Designing a minibinder against arsenate reductase

How does a small protein hold on to a surface rich in lysine and arginine? These side chains are long, flexible and well hydrated, so a partner must repay the cost of pinning them down and displacing their water. That is the problem posed by this site on arsenate reductase, which we approach with an 85-residue minibinder.

Here is the target: MALTFYWYPKCGTCRKAKKWLDEHGIAYEAVHIVENPPSKALLKDFYEKSGLPIKRLFNTSGQKYRELGLKDKIPEMSDEEALELLASDGMLIKRPVLAGDAFAMFGFKEDAYEKLLKK

And here is the starting binder: QRRRRLYGFDADMMDDYIEQYEGDLSPRQLRRLRRILRRAARKGKVTKREYRRLMRRYYDVVYEATRKKGFFGEEDEEEYREAQQ

Modelled complex:
């Protein structure tokens, strides 16, 4: 199983997730989400595999999210417009993102990682 | 003339802030964060000064919960420092 882990090294939550993966011997490819953000096509794939509403793919606690007023703008966007925006700036994407063949998880919850990856 | 900038704040944003450190918070700390963030979410919009105060209170709790574990990242430190001004 090939896993890709999109992260921002300065983010505490991302460092927690990375440490969890390493401590549990999970193999993955690490990708800097700002320097090498996923393409729109890849984000669409992640979105479909995540089962999440589109707004949950956004880093809603981020400064850029606030400055752009996205809370009020996202409800009026199509999914395609939202995916385009997410692809335009890796700082807008909720992180970390852990993506495999059949799933994509946004954010880090240890219980969710355990349920899916450990056993 | 300039209008005072308002930031939107809602339940989804509250959940995102909680989720980031949920596993590191005691039940008491979690209840405190929910109270703090829910007040902002009920208002729906906050000024920059209100947001700064909100973030200071949020990071006071998160820093206490994570200081010994090393998970308080550089981005969090920057946000916390800005909130203390």
């Amino acid at each position: 199983m090939a896993l890709t882990f999109y992260w921002y090294p300065k983010c505490g939550t991302c460092r927690k997730a990375k440490k969890w993966l390493d401590e549990h011997g999970i193999a993955y490819e690490a990708v800097h989400i700002v320097e090498n953000p996923p393409s729109k096509a890849l984000l669409k794939d992640f979105y479909e595999k995540s089962g999440l509403p589109i707004k949950r793919l956004f880093n809603t606690s981020g400064q850029k999210y606030r400055e752009l007023g996205l809370k009020d703008k996202i409800p009026e966007m199509s999914d395609e417009e939202a995916l385009e925006l997410l692809a335009s700036d890796g700082m807008l994407i909720k992180r970390p993102v852990l993506a495999g063949d059949a799933f994509a998880m946004f954010g880090f919850k240890e219980d969710a990682y355990e349920k899916l990856l450990k056993k | 003339q300039r209008r005072r900038r308002l930031y939107g704040f809602d339940a989804d944003m509250m959940d995102d802030y909680i989720e980031q450190y949920e596993g590191d918070l005691s039940p008491r700390q979690l209840r405190r964060l929910r109270r703090i963030l829910r007040r902002a979410a009920r208002k729906g919009k906050v000024t920059k000064r209100e947001y700064r105060r909100l973030m200071r209170r949020y990071y006071d709790v998160v820093y206490e919960a994570t200081r010994k574990k090393g998970f308080f990242g550089e981005e969090d430190e920057e946000e916390y420092r800005e909130a203390q001004q």

All structures here are computer models, and all binding outcomes are predictions drawn from them, not measurements. Each variant mutates the best design so far and is compared with it, and only improvements are carried forward.

We begin with Y7Q+F71E, which is predicted to bind less tightly than the starting design. Both positions lie in binder loops, where Y7 rests against target R66 and F71 against target K16 and K19. The variant has no reliable modelled pose, so we cannot say what the new side chains do.

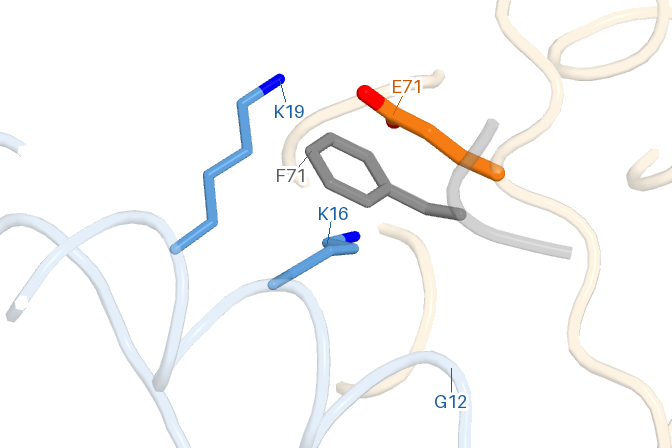
F71E is shown near target G12, K16 and K19, with the old side chain gray, the new one orange and target residues blue. Dashes in these pictures mark polar contacts in a single prediction; a bond that most other predictions lack is treated as absent in the text.

D10I+K45S is expected to lower affinity. In the binder's loops, D10 lies against target K71 and K45 forms a salt bridge with target D72. Neither replacement keeps a stable contact, and nearby binder residues also let go. Removing complementary charges is a plausible cause.

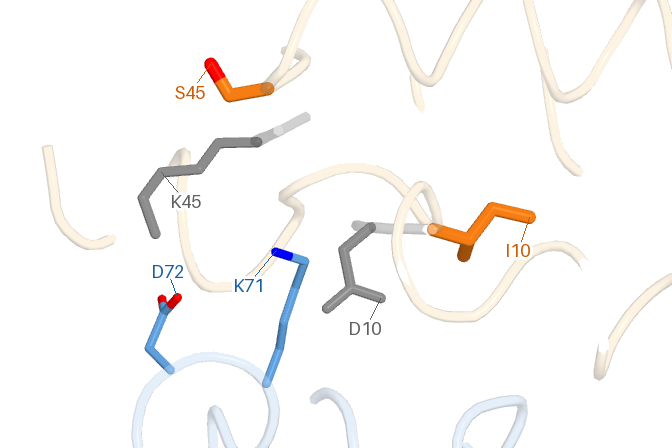
D10I+K45S is shown with target K71 and D72.

With R5K+D15E, the modelled complex holds about as well as before. Binder loop residue R5 hydrogen bonds to the backbone of target E67, whereas lysine only grazes that residue. In the binder's first helix, D15 brushes target R56, and glutamate finds no lasting partner. These contacts seem dispensable.

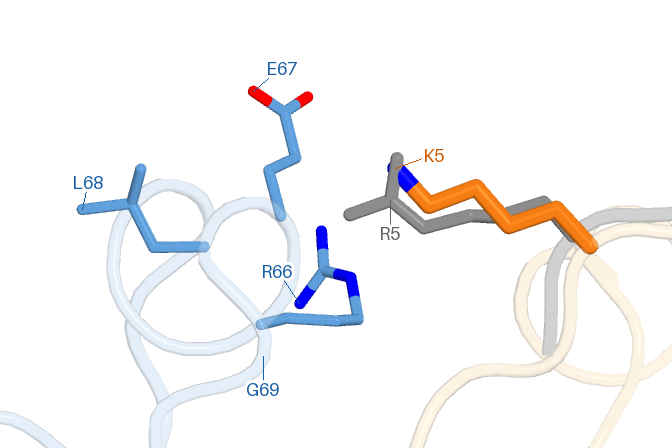
R5K is shown beside target R66, E67, L68 and G69.

The D16Y variant is predicted to bind far less tightly. From the first helix, binder D16 hydrogen bonds to target T60 and S61, backbone included, and pairs with target K94. With tyrosine, no dependable pose emerges. A bulky neutral ring probably cannot replace a compact carboxylate in this polar niche.

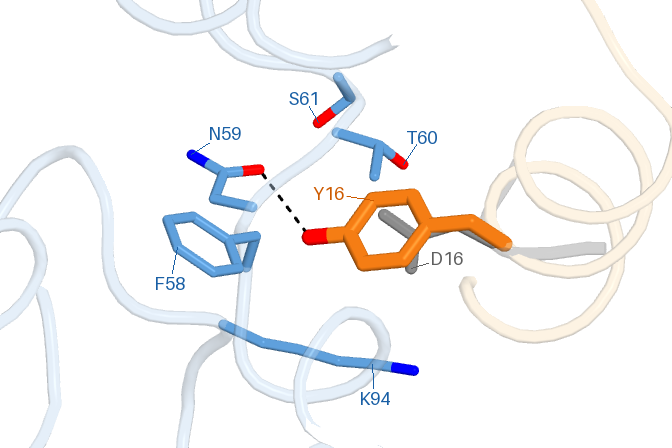
D16Y is shown among target F58, N59, T60, S61 and K94.

R5Y+E75S is expected to reduce affinity. Tyrosine loses the binder's contact with target E67. E75, in the binder's fourth helix, lies against target Y8 and K10 and forms a salt bridge with target R95. Serine keeps hydrogen bonding to the K10 backbone but gives up the packing and the charge pair.

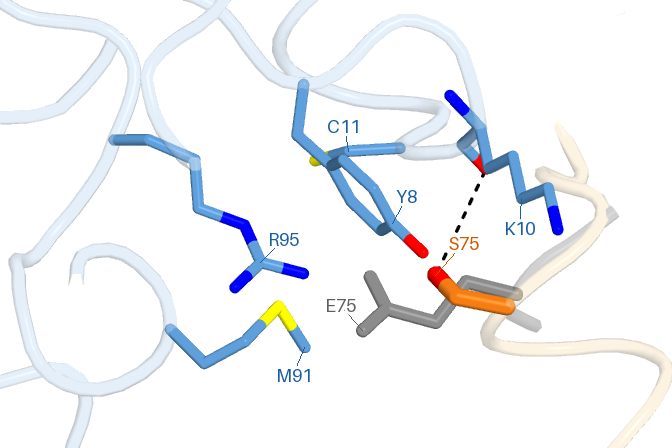
E75S is shown with target Y8, K10, C11, M91 and R95.

With R5H, the complex keeps roughly its predicted strength. Histidine makes no persistent target contact, so the binder can apparently spare the bond to target E67. That casts suspicion on E75S in the previous pair.

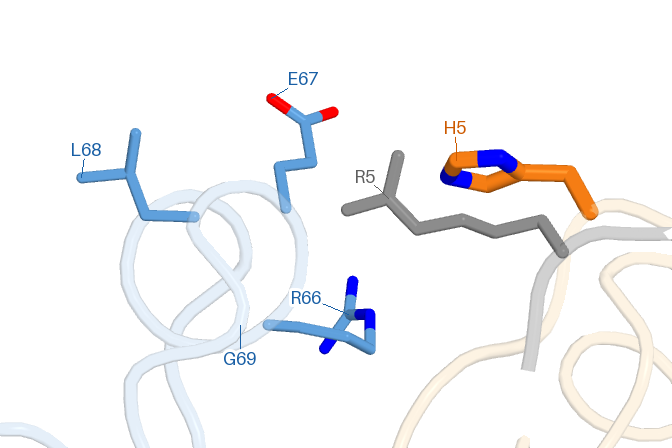
R5H is shown beside target R66, E67, L68 and G69.

The D12E+Y17L variant is predicted to bind about as tightly as the best design so far. In the first helix, glutamate preserves the salt bridge from binder D12 to target K55. Leucine still sits against target S61, though without tyrosine's hydrogen bond to its backbone.

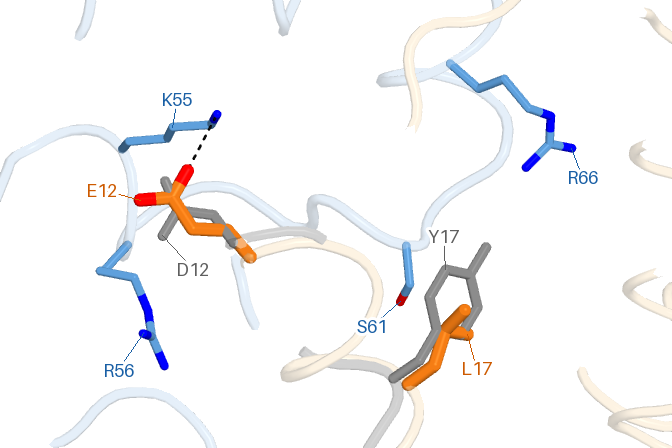
D12E+Y17L is shown with target K55, R56, S61 and R66.

E75D is expected to lower affinity. Aspartate still pairs with target R95, but loses the packing against target Y8 and K10 and the backbone bond to K10. The charge is unchanged and the side chain is just one methylene shorter, which suggests that reach matters here.

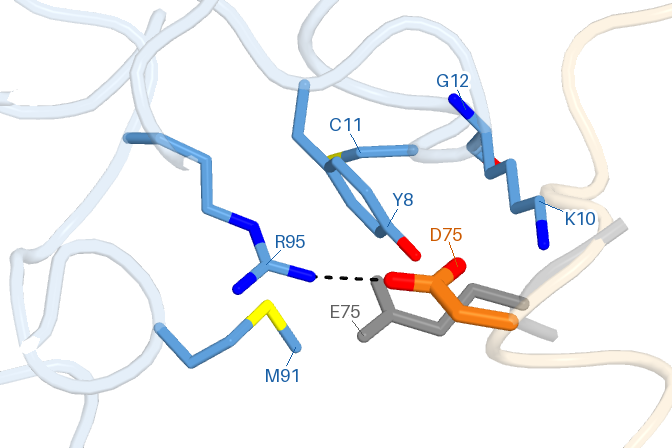
E75D is shown with target Y8, K10, C11, G12, M91 and R95.

Owing to E75K+E82D, the modelled complex weakens. Lysine puts a positive charge where the binder faced target K10 and R95, and it holds no contact as the pose shifts. Binder position 82, in the same helix, has no steady partner before or after, so the charge reversal is the likelier cause.

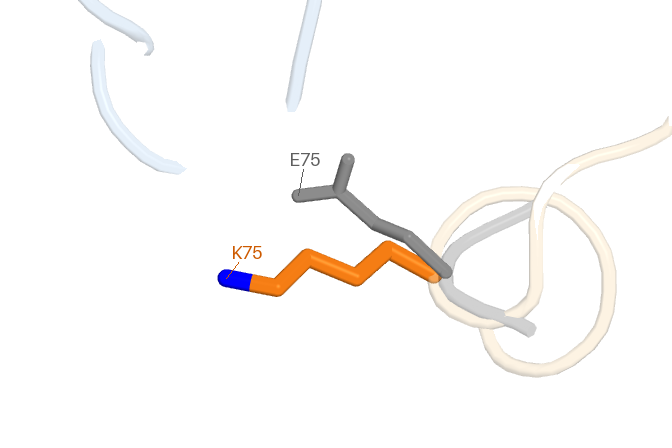
E75K is shown with the old binder overlaid on the new pose and no target residue near enough to draw.

The F71L+G73M variant is predicted to bind more tightly and becomes the best design so far. In this binder loop, G73 merely skims target K10 and G12, while methionine packs against target Y8, K10 and C11. The pose shifts, and leucine rests on target R15 in place of phenylalanine's K16 and K19. Binder E19 also gains a backbone bond to target T13. The added nonpolar contact may help, although neither mutation is tested alone.

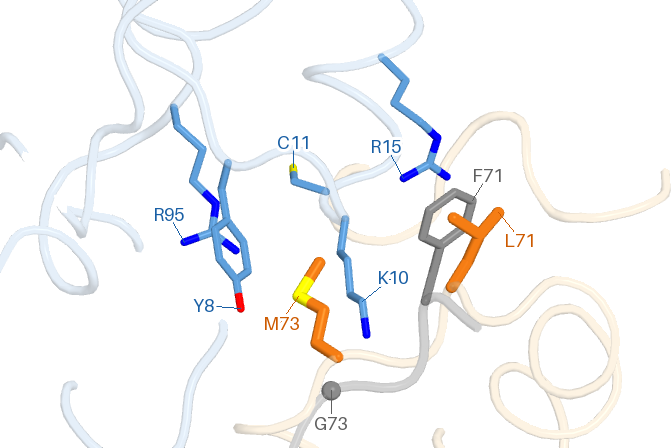
F71L+G73M is shown with target Y8, K10, C11, R15 and R95, with the old binder overlaid on the new pose.

D12E+E79D is expected to raise affinity, and we keep both mutations. In the shifted pose, binder D12 hardly reaches target R56 and T60, but the longer glutamate forms salt bridges with target K55 and R56. In the fourth helix, D79 retains glutamate's contacts with target Q63 and R66, while binder E74 gains contacts with target Y8 and K10. Recall that D12E came with no predicted gain earlier, so its value may depend on the pose or the accompanying mutation.

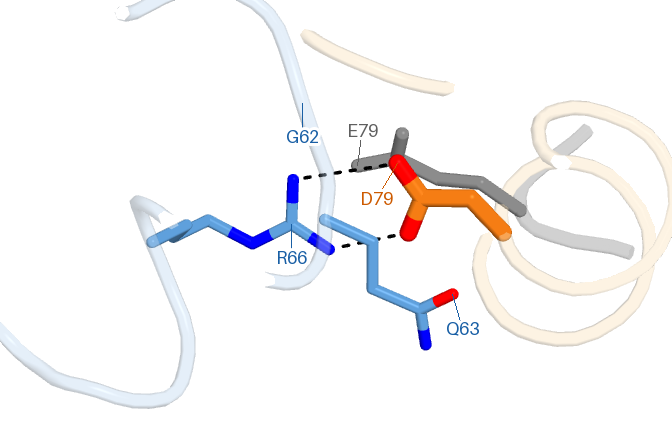
E79D is shown with target G62, Q63 and R66.

With E19Q+E75L, the modelled complex weakens sharply. In the first helix, glutamine keeps the backbone bond to target T13 but loses the salt bridge to target K94. Leucine preserves the packing that binder E75 now makes against target Y8 and M91, without its hydrogen bond to Y8 or its pairing with target R95. Shape alone seems insufficient to replace these acids.

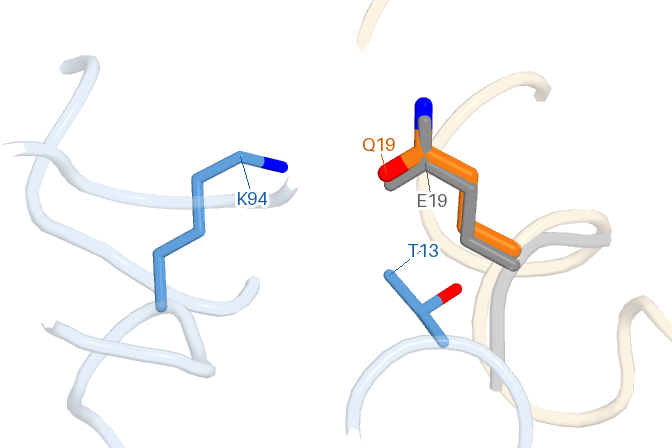
E19Q is shown with target T13 and K94.

The E19Q+Y51W variant is predicted to bind less tightly than the best design so far. In the binder's third helix, tryptophan leans on target R66 just as tyrosine does. Glutamine stays against target T13 but again gives up target K94. That recurring loss suggests the charge matters, though other contacts slip too.

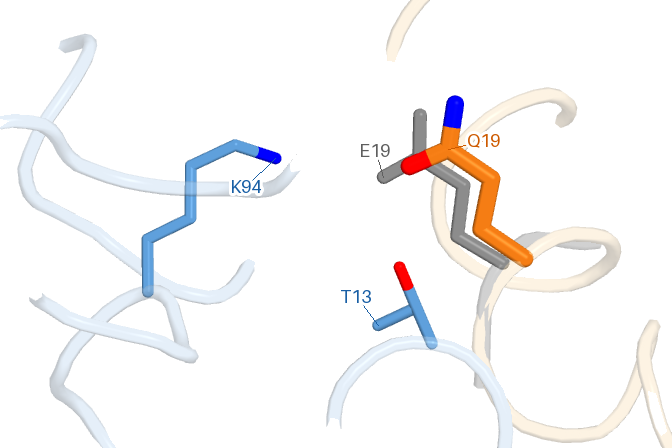
E19Q from this pair is shown with target T13 and K94.

F9P+E12D is expected to lower affinity greatly. The shorter aspartate keeps target K55 but loses target R56. Binder loop residue F9 only brushes target K71, and proline makes no stable contact. These modest changes do not explain so large a drop; proline may also constrain the loop unfavorably.

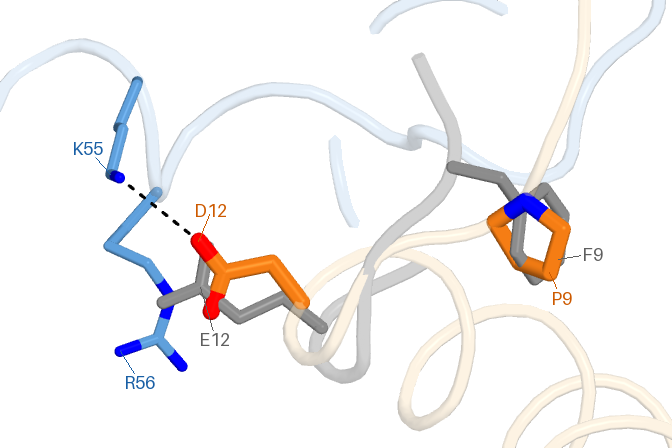
F9P+E12D is shown with target K55 and R56.

Owing to D16H+E19L, the predicted complex becomes far weaker. Both binder acids pair with target K94, and D16 also hydrogen bonds to target T60. Without them, the pose is too uncertain to read. As with D16Y, disturbing this acidic face of the first helix appears costly.

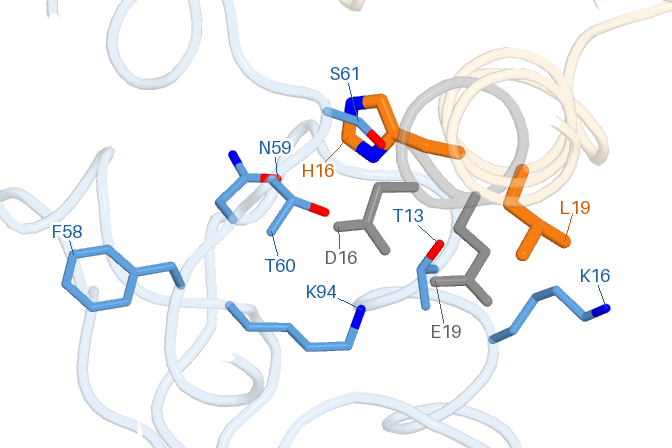
D16H+E19L is shown with target T13, K16, F58, N59, T60, S61 and K94.

The E82A variant is predicted to bind about as tightly as the best design so far. Binder E82 now hydrogen bonds to target Q63 but sits near the like charge of target E67. Alanine removes both the bond and the repulsion, which may roughly cancel.

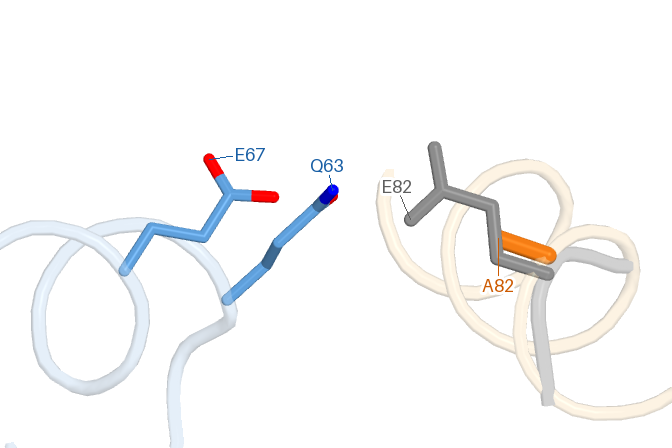
E82A is shown with target Q63 and E67.

E82L is expected to leave affinity about the same. Leucine scarcely touches target Q63, so a larger nonpolar group seems to find little use at this spot on the fourth helix.

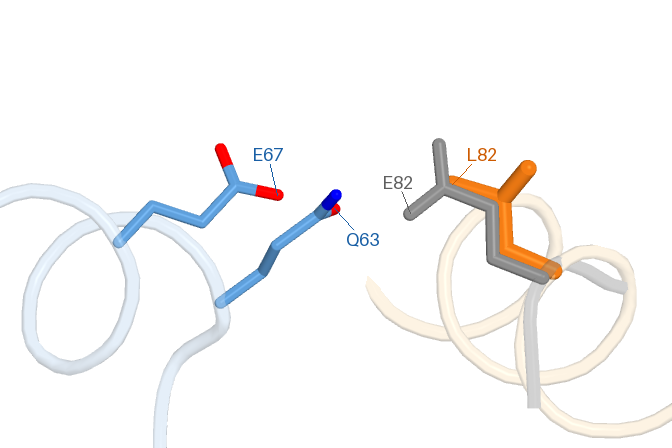
E82L is shown with target Q63 and E67.

Owing to Q20N, the modelled complex strengthens, and the mutation stays. At the end of the binder's first helix, asparagine retains glutamine's backbone bond to target G12 and its hydrogen bonds to target S61 and R95, while shedding the packing on S61. Binder Y17 gains a bond to the backbone of target G62, and binder E12 loses target K55. Perhaps the shorter amide serves the same partners with less flexibility to surrender.

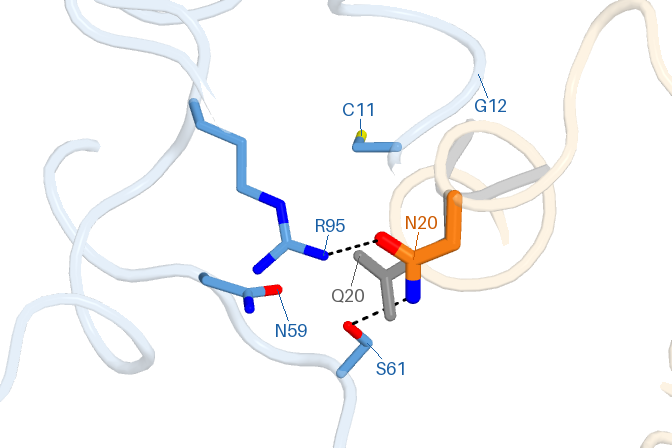
Q20N is shown with target C11, G12, N59, S61 and R95.

The N20Q+M73S variant is predicted to bind far less tightly. Serine bonds to the backbone of target K10 but cannot reproduce methionine's packing against target Y8, K10 and C11. The pose shifts, and glutamine keeps target S61 while losing target G12 and R95. Both changes plausibly contribute.

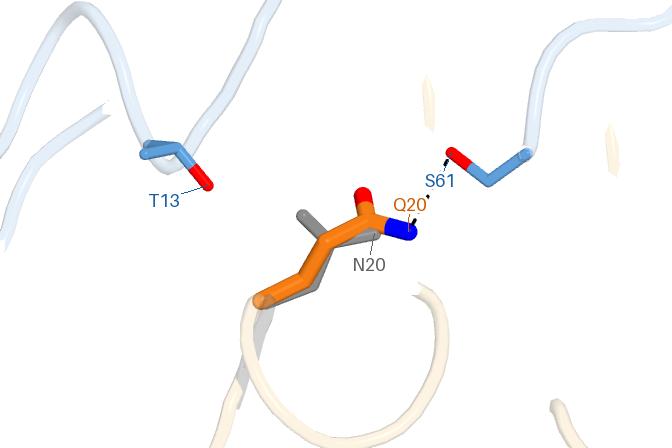
N20Q is shown with target T13 and S61, with the old binder overlaid on the new pose.

The best design overall therefore carries D12E+Q20N+F71L+G73M+E79D. Its modelled interface is confident, and it is predicted to bind far better than the start.

Here is its sequence: QRRRRLYGFDAEMMDDYIENYEGDLSPRQLRRLRRILRRAARKGKVTKREYRRLMRRYYDVVYEATRKKGLFMEEDEEDYREAQQ

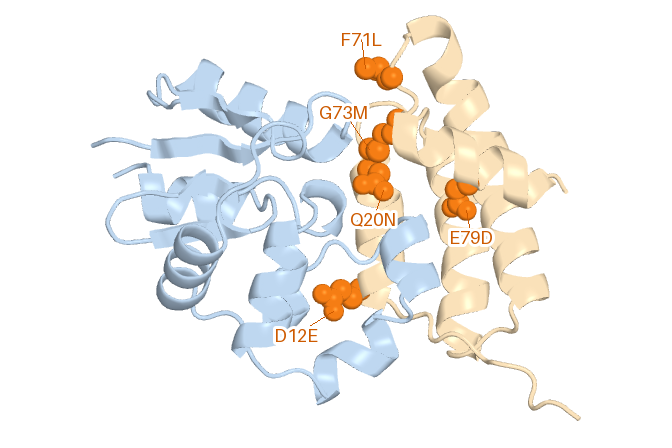
The final complex is shown with the target pale blue, the binder pale orange and the side chains that differ from the start as orange spheres.

So what does this target want? The predictions favor acids placed precisely against its basic surface. On the binder's first helix, that means aspartate at 16 for target T60 and K94, with asparagine at 20 for target S61 and R95. Glutamates at 19 and 12, facing target K94 and R56, also look useful, though that evidence comes from paired mutations.

Further along the binder, the predictions favor leucine at 71 together with methionine at 73, covering target R15 and the patch around Y8, K10 and C11. They favor glutamate at 75, with both the reach and the polarity to engage target Y8, and accommodate aspartate at 79 against target R66. Binder positions 5 and 82 appear tolerant. What the predictions discourage is a ring at 16, neutralizing 19, shrinking 73, and shortening, neutralizing or reversing the acid at 75.